A leucine near the end of the last helix of bacterial 3-dehydroquinate dehydratase offers a binder a nonpolar foothold amid glutamines. The binder considered here is a 78-residue miniprotein that lays a β-sheet across this helix. Nothing has been measured in the laboratory: all structures and outcomes are computed predictions.

Target sequence: MEQRLNILVVHGPNLNLLGQRDRDKYGSLTLGEINEQIRLHAAQLGVEVAFFQSNHEGALIDYFQLETSRAADGVLLNPGALIRYAYSFRQALVDLGKPVMEVHMSDIAKTGVNKQINVLDDVRVGQVCGLKEQSYYEGLQQLVAYILQQRA

Starting binder sequence: MKKIKIKEKDGEIEIIMREFRVGGRGKIFAARIEFNLKNKKGEKIKEIIYLAVLKDTEEEAAEYFIKRAKKIYERKKQ

Backbone model:
């Protein structure tokens, strides 16, 4: 039985301001432009995508609890700063039980601070950082490959 | 299943690819790409990346994965 994969593309807080932020870290594309490029990449892979962005942790949690979200095959997630503190958000992903590919446009490993926590370390199946909008495209391909290989 | 090995200056790349049918239209090819390289300290580094692509033939998919693997290899050297 053949089914097209359905990937939730979820953007965390403040990512609605892409295109207005530091271009050296985040590139020049708006979130809408990035979503369109993700849609084009997904079409090349024969994969369906749905997009959601919120600045509200609770809204993101509610989104993952929807029946449509529970029917998805995986999550391409830019969680932004939620990784540093959002254990309730982490639990929502655990409860969803789908593969999560974590992406960041900036290089989160280059901070000058000592070791910082990432609440998703043991939840995610992979991570792509520091490639600006390419983090999403690379992350999508890696997530799709992961899902197909698991189901093989 | 197709295996492709690429020898680079300071490392090796191994691509293992499989074909899947999706949507009834095209073929999706999924690849496990293993990078075996040495860093500047001489330490062995092994990294694995998974990629997927829609192509009509295995040859087209192989060309795509080789090109992408070489680009990723160059980034990892930097």
């Amino acid at each position: 039985m053949e089914q097209r994969l359905n990937i939730l593309v979820v953007h965390g807080p403040n990512l609605n301001l892409l295109g207005q932020r530091d271009r050296d870290k985040y590139g020049s594309l708006t979130l809408g432009e990035i979503n369109e490029q993700i849609r084009l990449h997904a079409a090349q892979l024969g994969v369906e995508v749905a997009f959601f962005q919120s600045n509200h942790e609770g809204a993101l949690i509610d989104y993952f609890q929807l029946e449509t979200s529970r029917a998805a095959d995986g999550v391409l997630l830019n969680p932004g700063a939620l990784i540093r503190y959002a254990y309730s958000f982490r639990q929502a992903l655990v409860d969803l039980g789908k593969p999560v590919m974590e992406v960041h446009m900036s290089d989160i490993a280059k901070t000058g601070v000592n070791k910082q926590i990432n609440v998703l370390d043991d939840v995610r199946v992979g991570q792509v950082c520091g490639l600006k909008e390419q983090s999403y495209y690379e992350g999508l391909q890696q997530l799709v490959a992961y899902i197909l290989q698991q189901r093989a | 299943m197709k295996k492709i090995k690429i020898k680079e200056k300071d490392g090796e790349i191994e691509i293992i690819m499989r074909e899947f049918r999706v949507g009834g239209r095209g073929k999706i090819f999924a690849a496990r790409i293993e990078f075996n390289l040495k860093n500047k300290k001489g330490e062995k580094i092994k990294e694995i990346i998974y990629l997927a692509v829609l192509k009509d033939t295995e040859e087209e998919a192989a060309e795509y994965f080789i090109k992408r693997a070489k680009k990723i290899y160059e980034r990892k050297k930097q």

At the start, the binder's Phe20, Ile28 and Ala30 gather around that leucine, target Leu148, while its Tyr50 and Ala52 cover target Ala145. Toward the edges, binder Leu54 rests on target Gln44 and Leu45, and binder Arg21 and Arg68 form salt bridges with target Glu2 and Glu138, respectively. Each design alters the running best binder and is compared with it.

The first design changes alanine 30 to phenylalanine, where a methyl group lies against target Leu148. It underperforms in silico and is set aside. No reliable binding arrangement emerges, suggesting that an aromatic ring is too large for the space between sheet and helix.

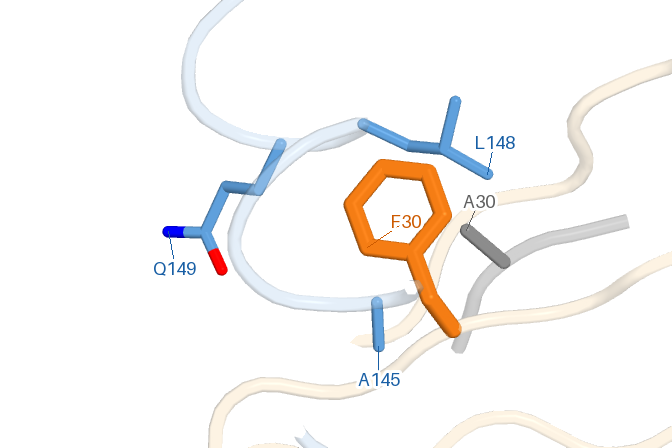
Alanine 30 to phenylalanine, with the old side chain in gray, the new one in orange, and target Ala145, Leu148 and Gln149 in blue. The close-ups each come from a single predicted structure, whose polar contacts are dashed; the description keeps to bonds found in a majority of the models.

Alanine 30 to glutamate is next combined with leucine 54 to aspartate, replacing side chains that touch target Leu148 and target Gln44 and Leu45, respectively. The pair comes out behind in the prediction, and the binder's placement is uncertain. Burying a carboxylate against a leucine is costly, and either substitution could incur that cost.

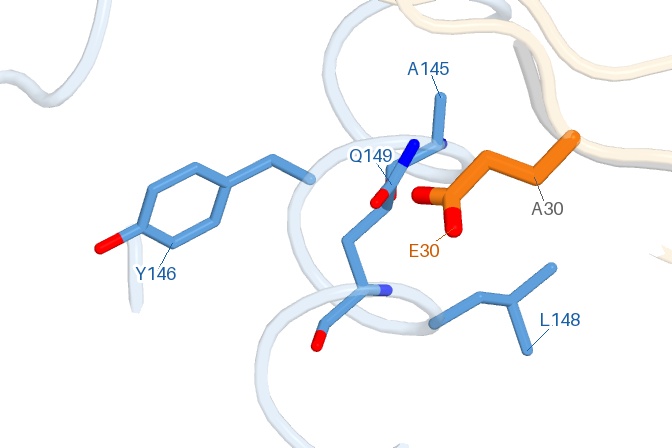
Alanine 30 to glutamate, overlaid on the earlier design's pose, with target Ala145, Tyr146, Leu148 and Gln149.

Arginine 32 to lysine alters a residue that only grazes target Gln149. The substitution is predicted to improve binding and enters the running best. Lysine keeps both the positive charge and the marginal contact, so the interface offers no clear explanation.

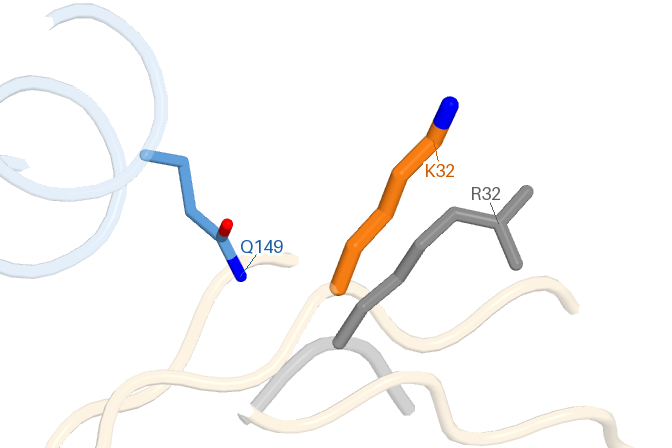
Arginine 32 to lysine beside target Gln149.

Binder Ala52 sits against target Ala145 and hydrogen-bonds through its backbone to target Gln141. Changing alanine 52 to proline is predicted to boost binding greatly, and this design becomes the running best. The ring fits against target Leu45, Gln141 and Ala145. Elsewhere, binder Val22 reaches target Leu148, binder Arg25 meets target Gly46, and the backbones of binder Gly23 and target Gln3 form a hydrogen bond. The broader packing probably outweighs what is lost, including the hydrogen bonds from binder position 52 and Tyr64 to target Gln141.

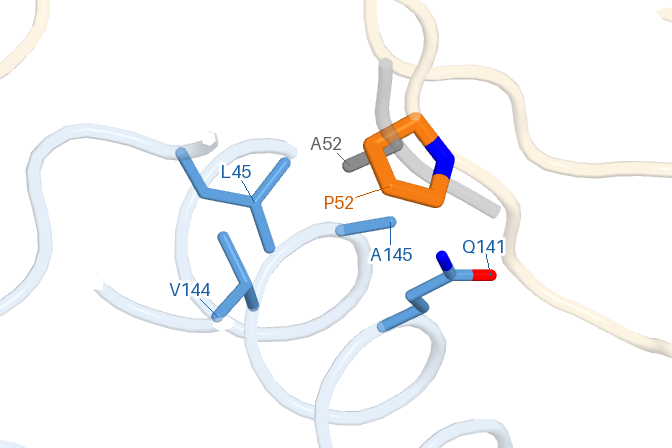
Alanine 52 to proline among target Leu45, Gln141, Val144 and Ala145.

Arginine 21 to serine shortens a side chain that lies along target Glu2. This design falls far behind in the prediction. Serine scarcely reaches the glutamate, the backbone bond from binder Gly23 to target Gln3 disappears, and binder Arg25 ends up near the like-charged target Arg4. A long, positive side chain plausibly helps to position the target's N-terminal segment.

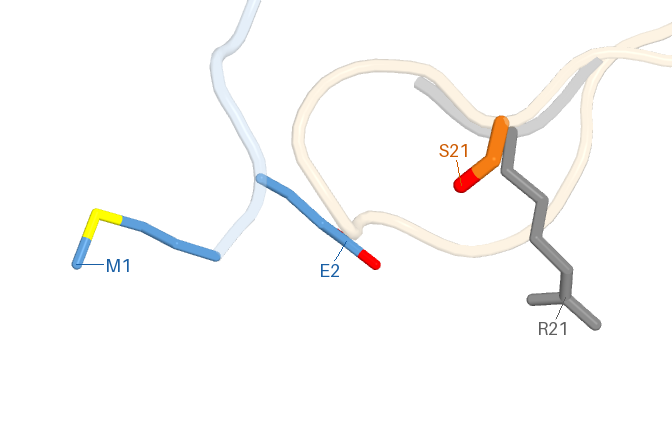
Arginine 21 to serine near target Met1 and Glu2.

The next design couples glycine 23 to proline with phenylalanine 29 to tyrosine. The glycine makes the backbone bond to target Gln3, whereas the phenylalanine has no lasting target contact. Together the substitutions outperform the running best in silico, and both are kept. Pro23 trades the hydrogen bond for packing against target Met1, Glu2 and Gln3, while Tyr29 stays out of the interface. Binder Ile49 also gains contact with target Gln142, and binder Val22 leaves target Leu148. Proline may stiffen the loop in a useful shape, though its contribution is not isolated.

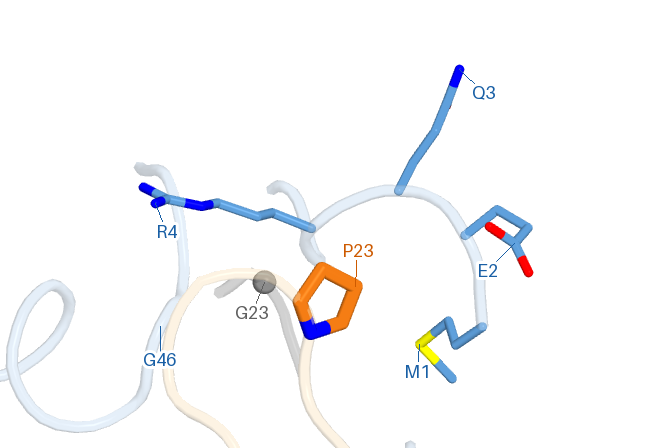
Glycine 23 to proline with target Met1, Glu2, Gln3, Arg4 and Gly46.

Lysine 2 to isoleucine and glutamate 58 to aspartate change two binder residues that lack a steady partner on the target. The prediction is essentially unchanged, and the running best stands. Neither new side chain engages the target, which probably accounts for the indifference.

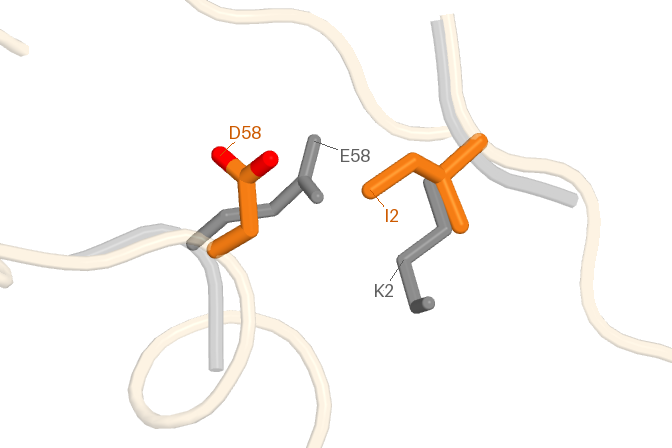
Lysine 2 to isoleucine and glutamate 58 to aspartate, with no target residue close enough to draw.

Leucine 51 to methionine concerns a side chain that brushes target Gln142 and Ala145. It is predicted to be tolerated, with no advantage, and is not adopted. Methionine just reaches Ala145, and the two similarly sized nonpolar residues seem interchangeable here.

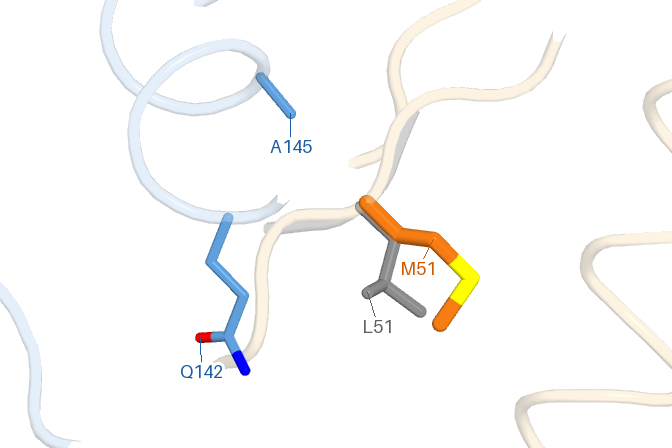
Leucine 51 to methionine beside target Gln142 and Ala145.

Another design makes two substitutions, arginine 25 to tyrosine and alanine 30 to threonine. The arginine hydrogen-bonds to the backbone of target Ala43 and Gln44 and lies across Gln44 and Leu45. The alanine touches target Ala145 and Leu148, with a backbone hydrogen bond to Gln149. The combination is predicted to be severely damaging and yields no dependable model of the complex. Tyrosine may be a poor replacement for arginine at the end of a helix, or branched threonine may crowd position 30.

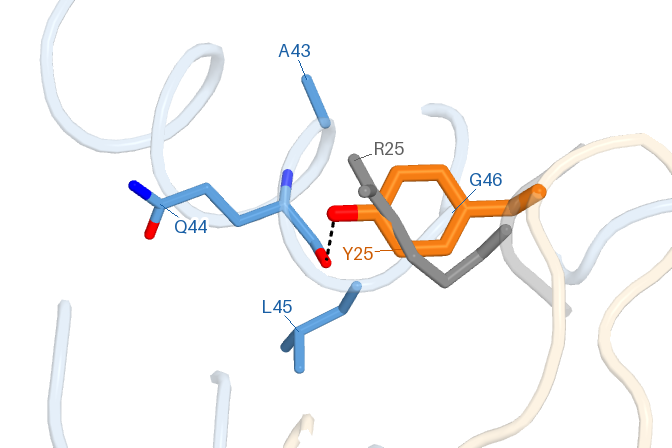
Arginine 25 to tyrosine with target Ala43, Gln44, Leu45 and Gly46.

Valine 22 to glutamate, at a residue touching target Gly46, is paired with arginine 25 to lysine, at the residue spanning target Ala43 to Leu45. Predicted binding is sharply diminished. Glu22 only skims target Leu45 and Gly46, Lys25 holds no steady contact, and binder Pro23 loses target Gln3, although binder Arg18 picks up target Gln149. Positive charge alone may be insufficient at position 25, but an acid beside a nonpolar patch could equally be responsible.

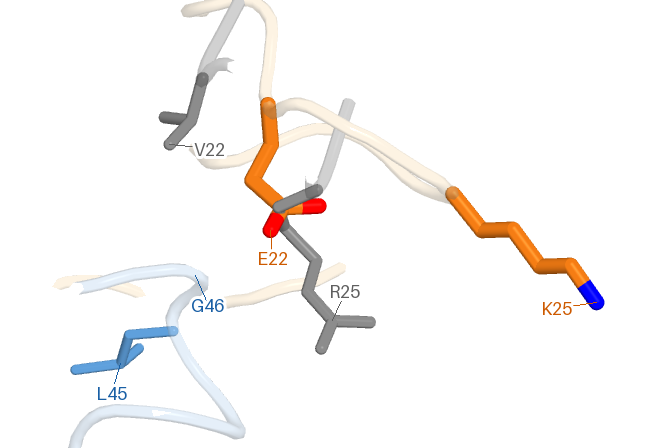
Arginine 25 to lysine and valine 22 to glutamate near target Leu45 and Gly46, with the old binder overlaid on the new pose.

Leucine 51 to lysine and proline 52 to alanine alter neighbors, the former at the fringe of target Gln142 and Ala145, the latter seated on target Leu45, Gln141 and Ala145. The design underperforms by a wide margin in silico. Lys51 forms a salt bridge with target Glu138, but binder Arg68 loses its own. Ala52 recovers the backbone bond to target Gln141 and keeps Ala145, yet does not reach Leu45. Given the earlier result at position 52, removing the ring is probably a major cause.

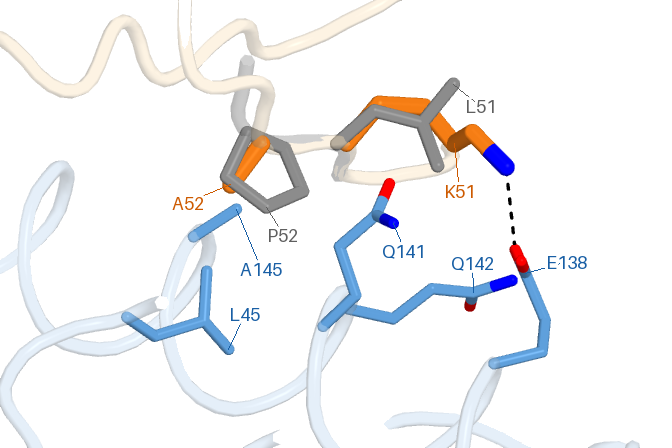
Proline 52 to alanine and leucine 51 to lysine with target Leu45, Glu138, Gln141, Gln142 and Ala145.

Binder Tyr50 covers target Ala145, Tyr146 and Gln149, next to the seat of Pro52 on target Leu45, Gln141 and Ala145. Changing tyrosine 50 to glutamate and proline 52 to serine is predicted to impair binding heavily. The binder can no longer be placed with confidence. Exchanging both rings for smaller polar groups presumably strips the helix of its cover, though the share of each is unknown.

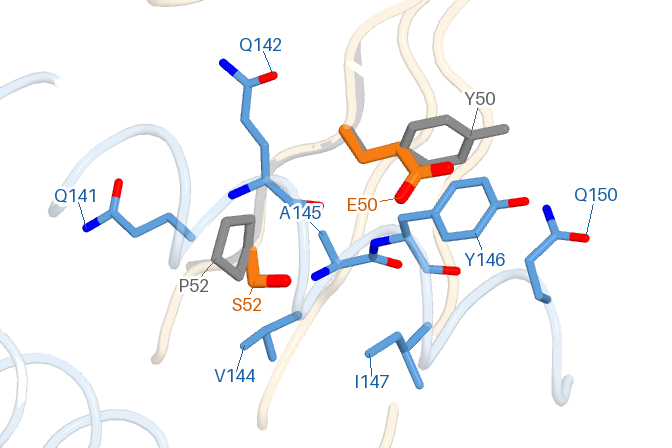
Tyrosine 50 to glutamate and proline 52 to serine, overlaid on the earlier design's pose, with target Gln141, Gln142, Val144, Ala145, Tyr146, Ile147 and Gln150.

Aspartate 56 to serine modifies a binder loop residue with no regular target contact. It comes out behind in the prediction, leaving the running best in place. Serine likewise stays clear of the target, and binder Arg25 slips off target Leu45. Any link is indirect, and the contacts do not reveal it.

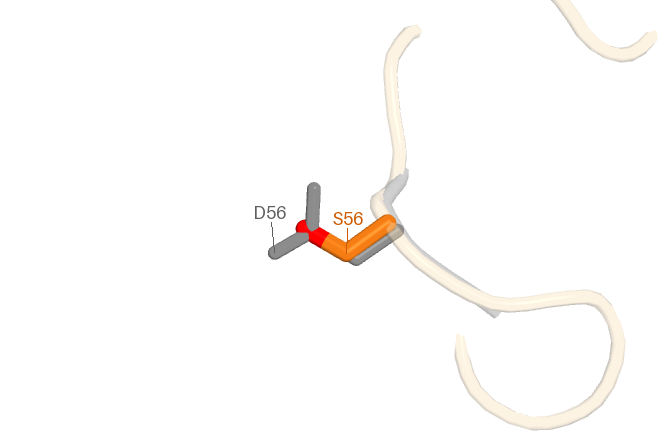
Aspartate 56 to serine, with no target residue near enough to show.

Alanine 30 to leucine and tyrosine 50 to arginine replace residues that between them cover target Ala145, Tyr146, Leu148 and Gln149. In silico this design underperforms badly, with no well-defined complex. Leucine may be too bulky, in line with the other enlargements of Ala30, and flexible, charged arginine may fail to reproduce the flat face of tyrosine.

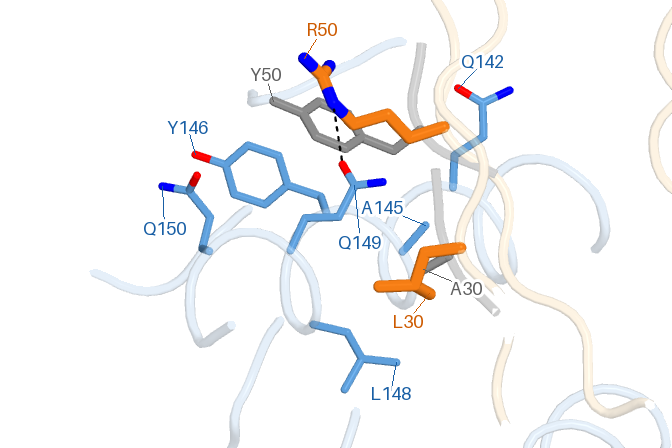
Tyrosine 50 to arginine and alanine 30 to leucine with target Gln142, Ala145, Tyr146, Leu148, Gln149 and Gln150.

Valine 53 to serine now accompanies aspartate 56 to serine; neither original residue has a persistent target contact. The pair is predicted to be advantageous, and both join the running best. The serines remain outside the interface, but binder Val22 shifts from target Gly46 to Leu148, binder Pro23 gains target Arg4, and binder Leu54 gains target Leu45, while binder Arg25 releases target Gln44. Since Ser56 alone comes out behind, Ser53 appears to make the difference in this setting, perhaps by adjusting how the sheet and loop settle.

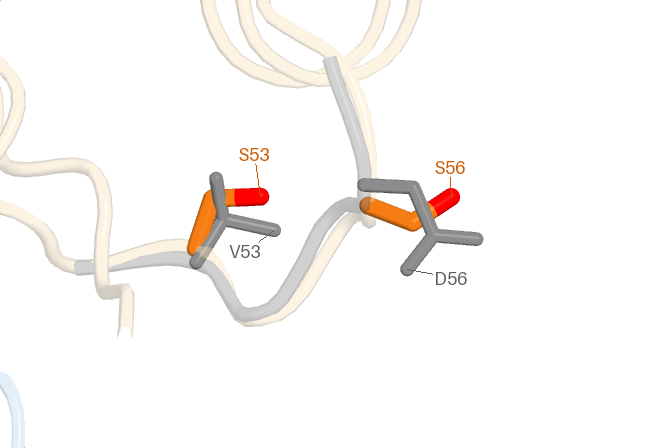
Valine 53 to serine and aspartate 56 to serine, with no target residue within drawing range.

Leucine 51 to valine shortens a side chain in glancing contact with target Glu138, Gln142 and Ala145. The substitution is predicted to diminish binding. Only a light touch on Ala145 remains. Because methionine is tolerated, reach or the absence of branching next to the backbone may matter, though such faint contacts are weak evidence.

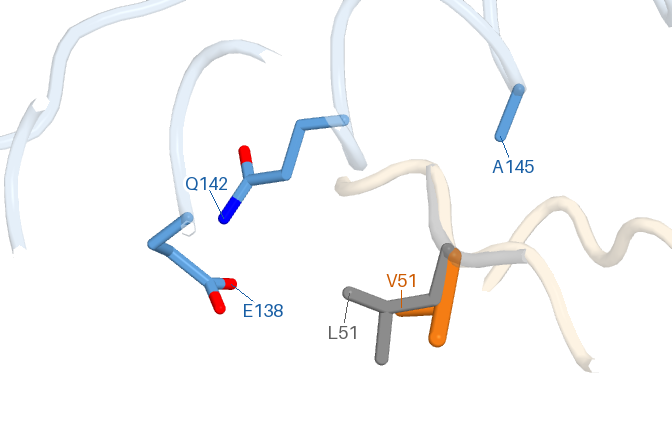
Leucine 51 to valine near target Glu138, Gln142 and Ala145.

Isoleucine 28 to leucine reshapes a side chain that now rests on target Leu45. The design comes out level in the prediction and is not carried forward. Leucine keeps that contact, although binder Leu54 loses its own with Leu45. Nonpolar bulk seems to count for more here than exact shape.

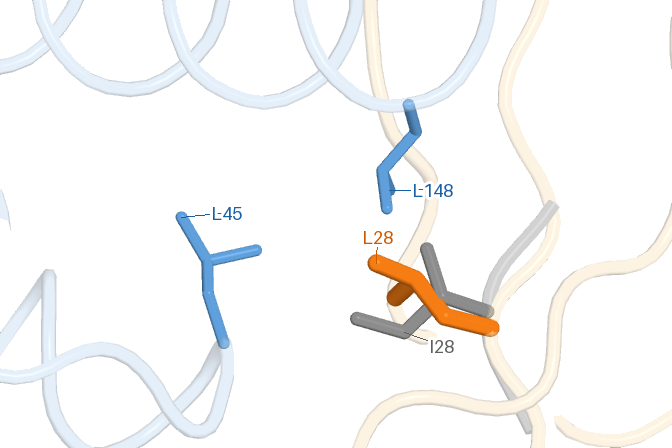
Isoleucine 28 to leucine with target Leu45 and Leu148.

Binder Arg18 hydrogen-bonds to target Gln149 and leans on target Ala152. Changing arginine 18 to tyrosine is predicted to impair binding. The ring lies against Gln149 without the hydrogen bond, binder Ile16 and Ala30 lose their backbone bonds to that glutamine, and Ala30 parts from target Ala145. Arginine probably helps orient Gln149 within a shared hydrogen-bond network.

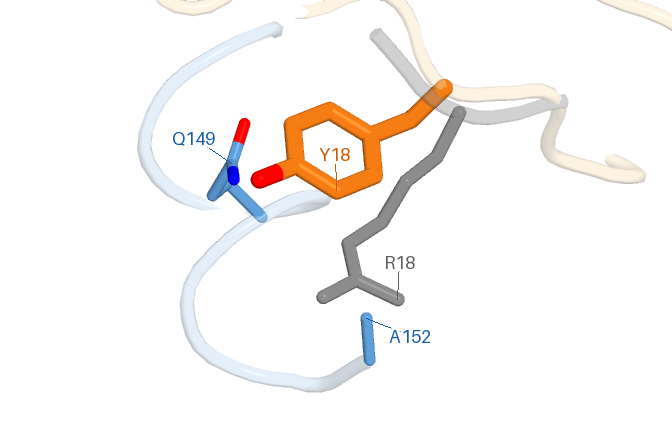
Arginine 18 to tyrosine beside target Gln149 and Ala152.

Arginine 25 to leucine puts a purely nonpolar side chain where arginine lies on target Leu45. The design underperforms the running best in silico. Leucine preserves that contact, but binder Val22 moves from target Leu148 to Gly46, and binder Pro23 and Ile28 lose target Arg4 and Leu45, respectively. Arginine's length and polar tip may help keep this whole stretch aligned.

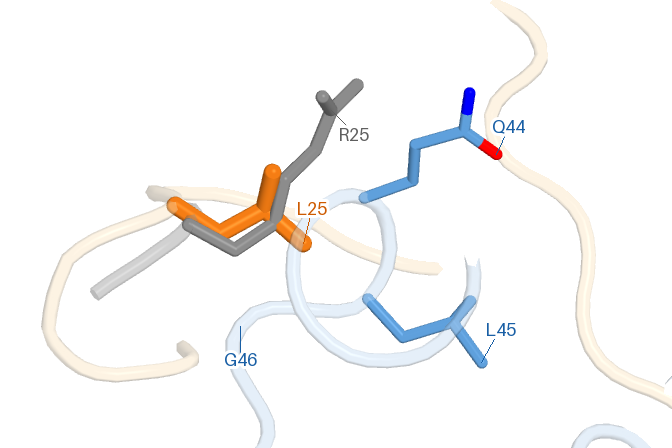
Arginine 25 to leucine with target Gln44, Leu45 and Gly46.

The best design overall comes out far ahead of the start in the prediction, with a confidently modelled interface. It carries glycine 23 to proline, phenylalanine 29 to tyrosine, arginine 32 to lysine, alanine 52 to proline, valine 53 to serine and aspartate 56 to serine.

Final binder sequence: MKKIKIKEKDGEIEIIMREFRVPGRGKIYAAKIEFNLKNKKGEKIKEIIYLPSLKSTEEEAAEYFIKRAKKIYERKKQ

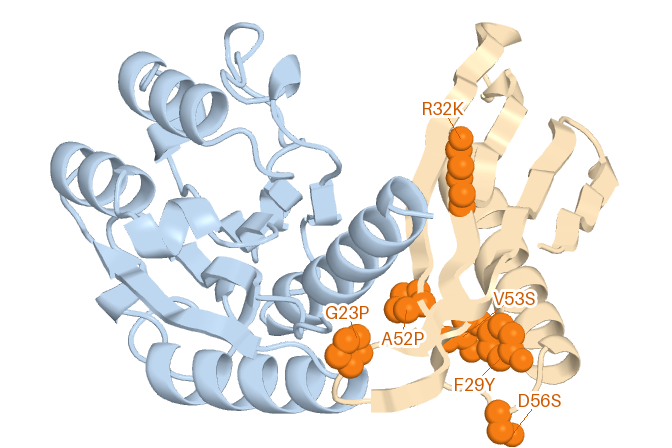
The final complex, with the target in pale blue, the binder in pale orange and the side chains that differ from the start as orange spheres.

Against this target, the predictions favor a close, largely nonpolar fit over target Leu45, Ala145 and Leu148. On the binder, that means a small alanine at position 30 and proline at 52, surrounded by aromatic Phe20 and Tyr50 and aliphatic side chains at 22, 28 and 54. Polar contacts border this core: binder Arg18 and the backbones of Ile16 and Ala30 hold target Gln149, and binder Arg68 pairs with target Glu138. The predictions also favor keeping arginine at binder positions 21 and 25, on either side of the Pro23 that meets the target's N-terminal segment, and leucine or methionine at 51.

They disfavor enlarging binder Ala30 and, on the evidence of paired substitutions only, placing charges at 22, 50 or 54. An added salt bridge or hydrogen bond need not repay lost packing, and binder positions outside the interface, such as 53 and 56, can still shift the predicted fit.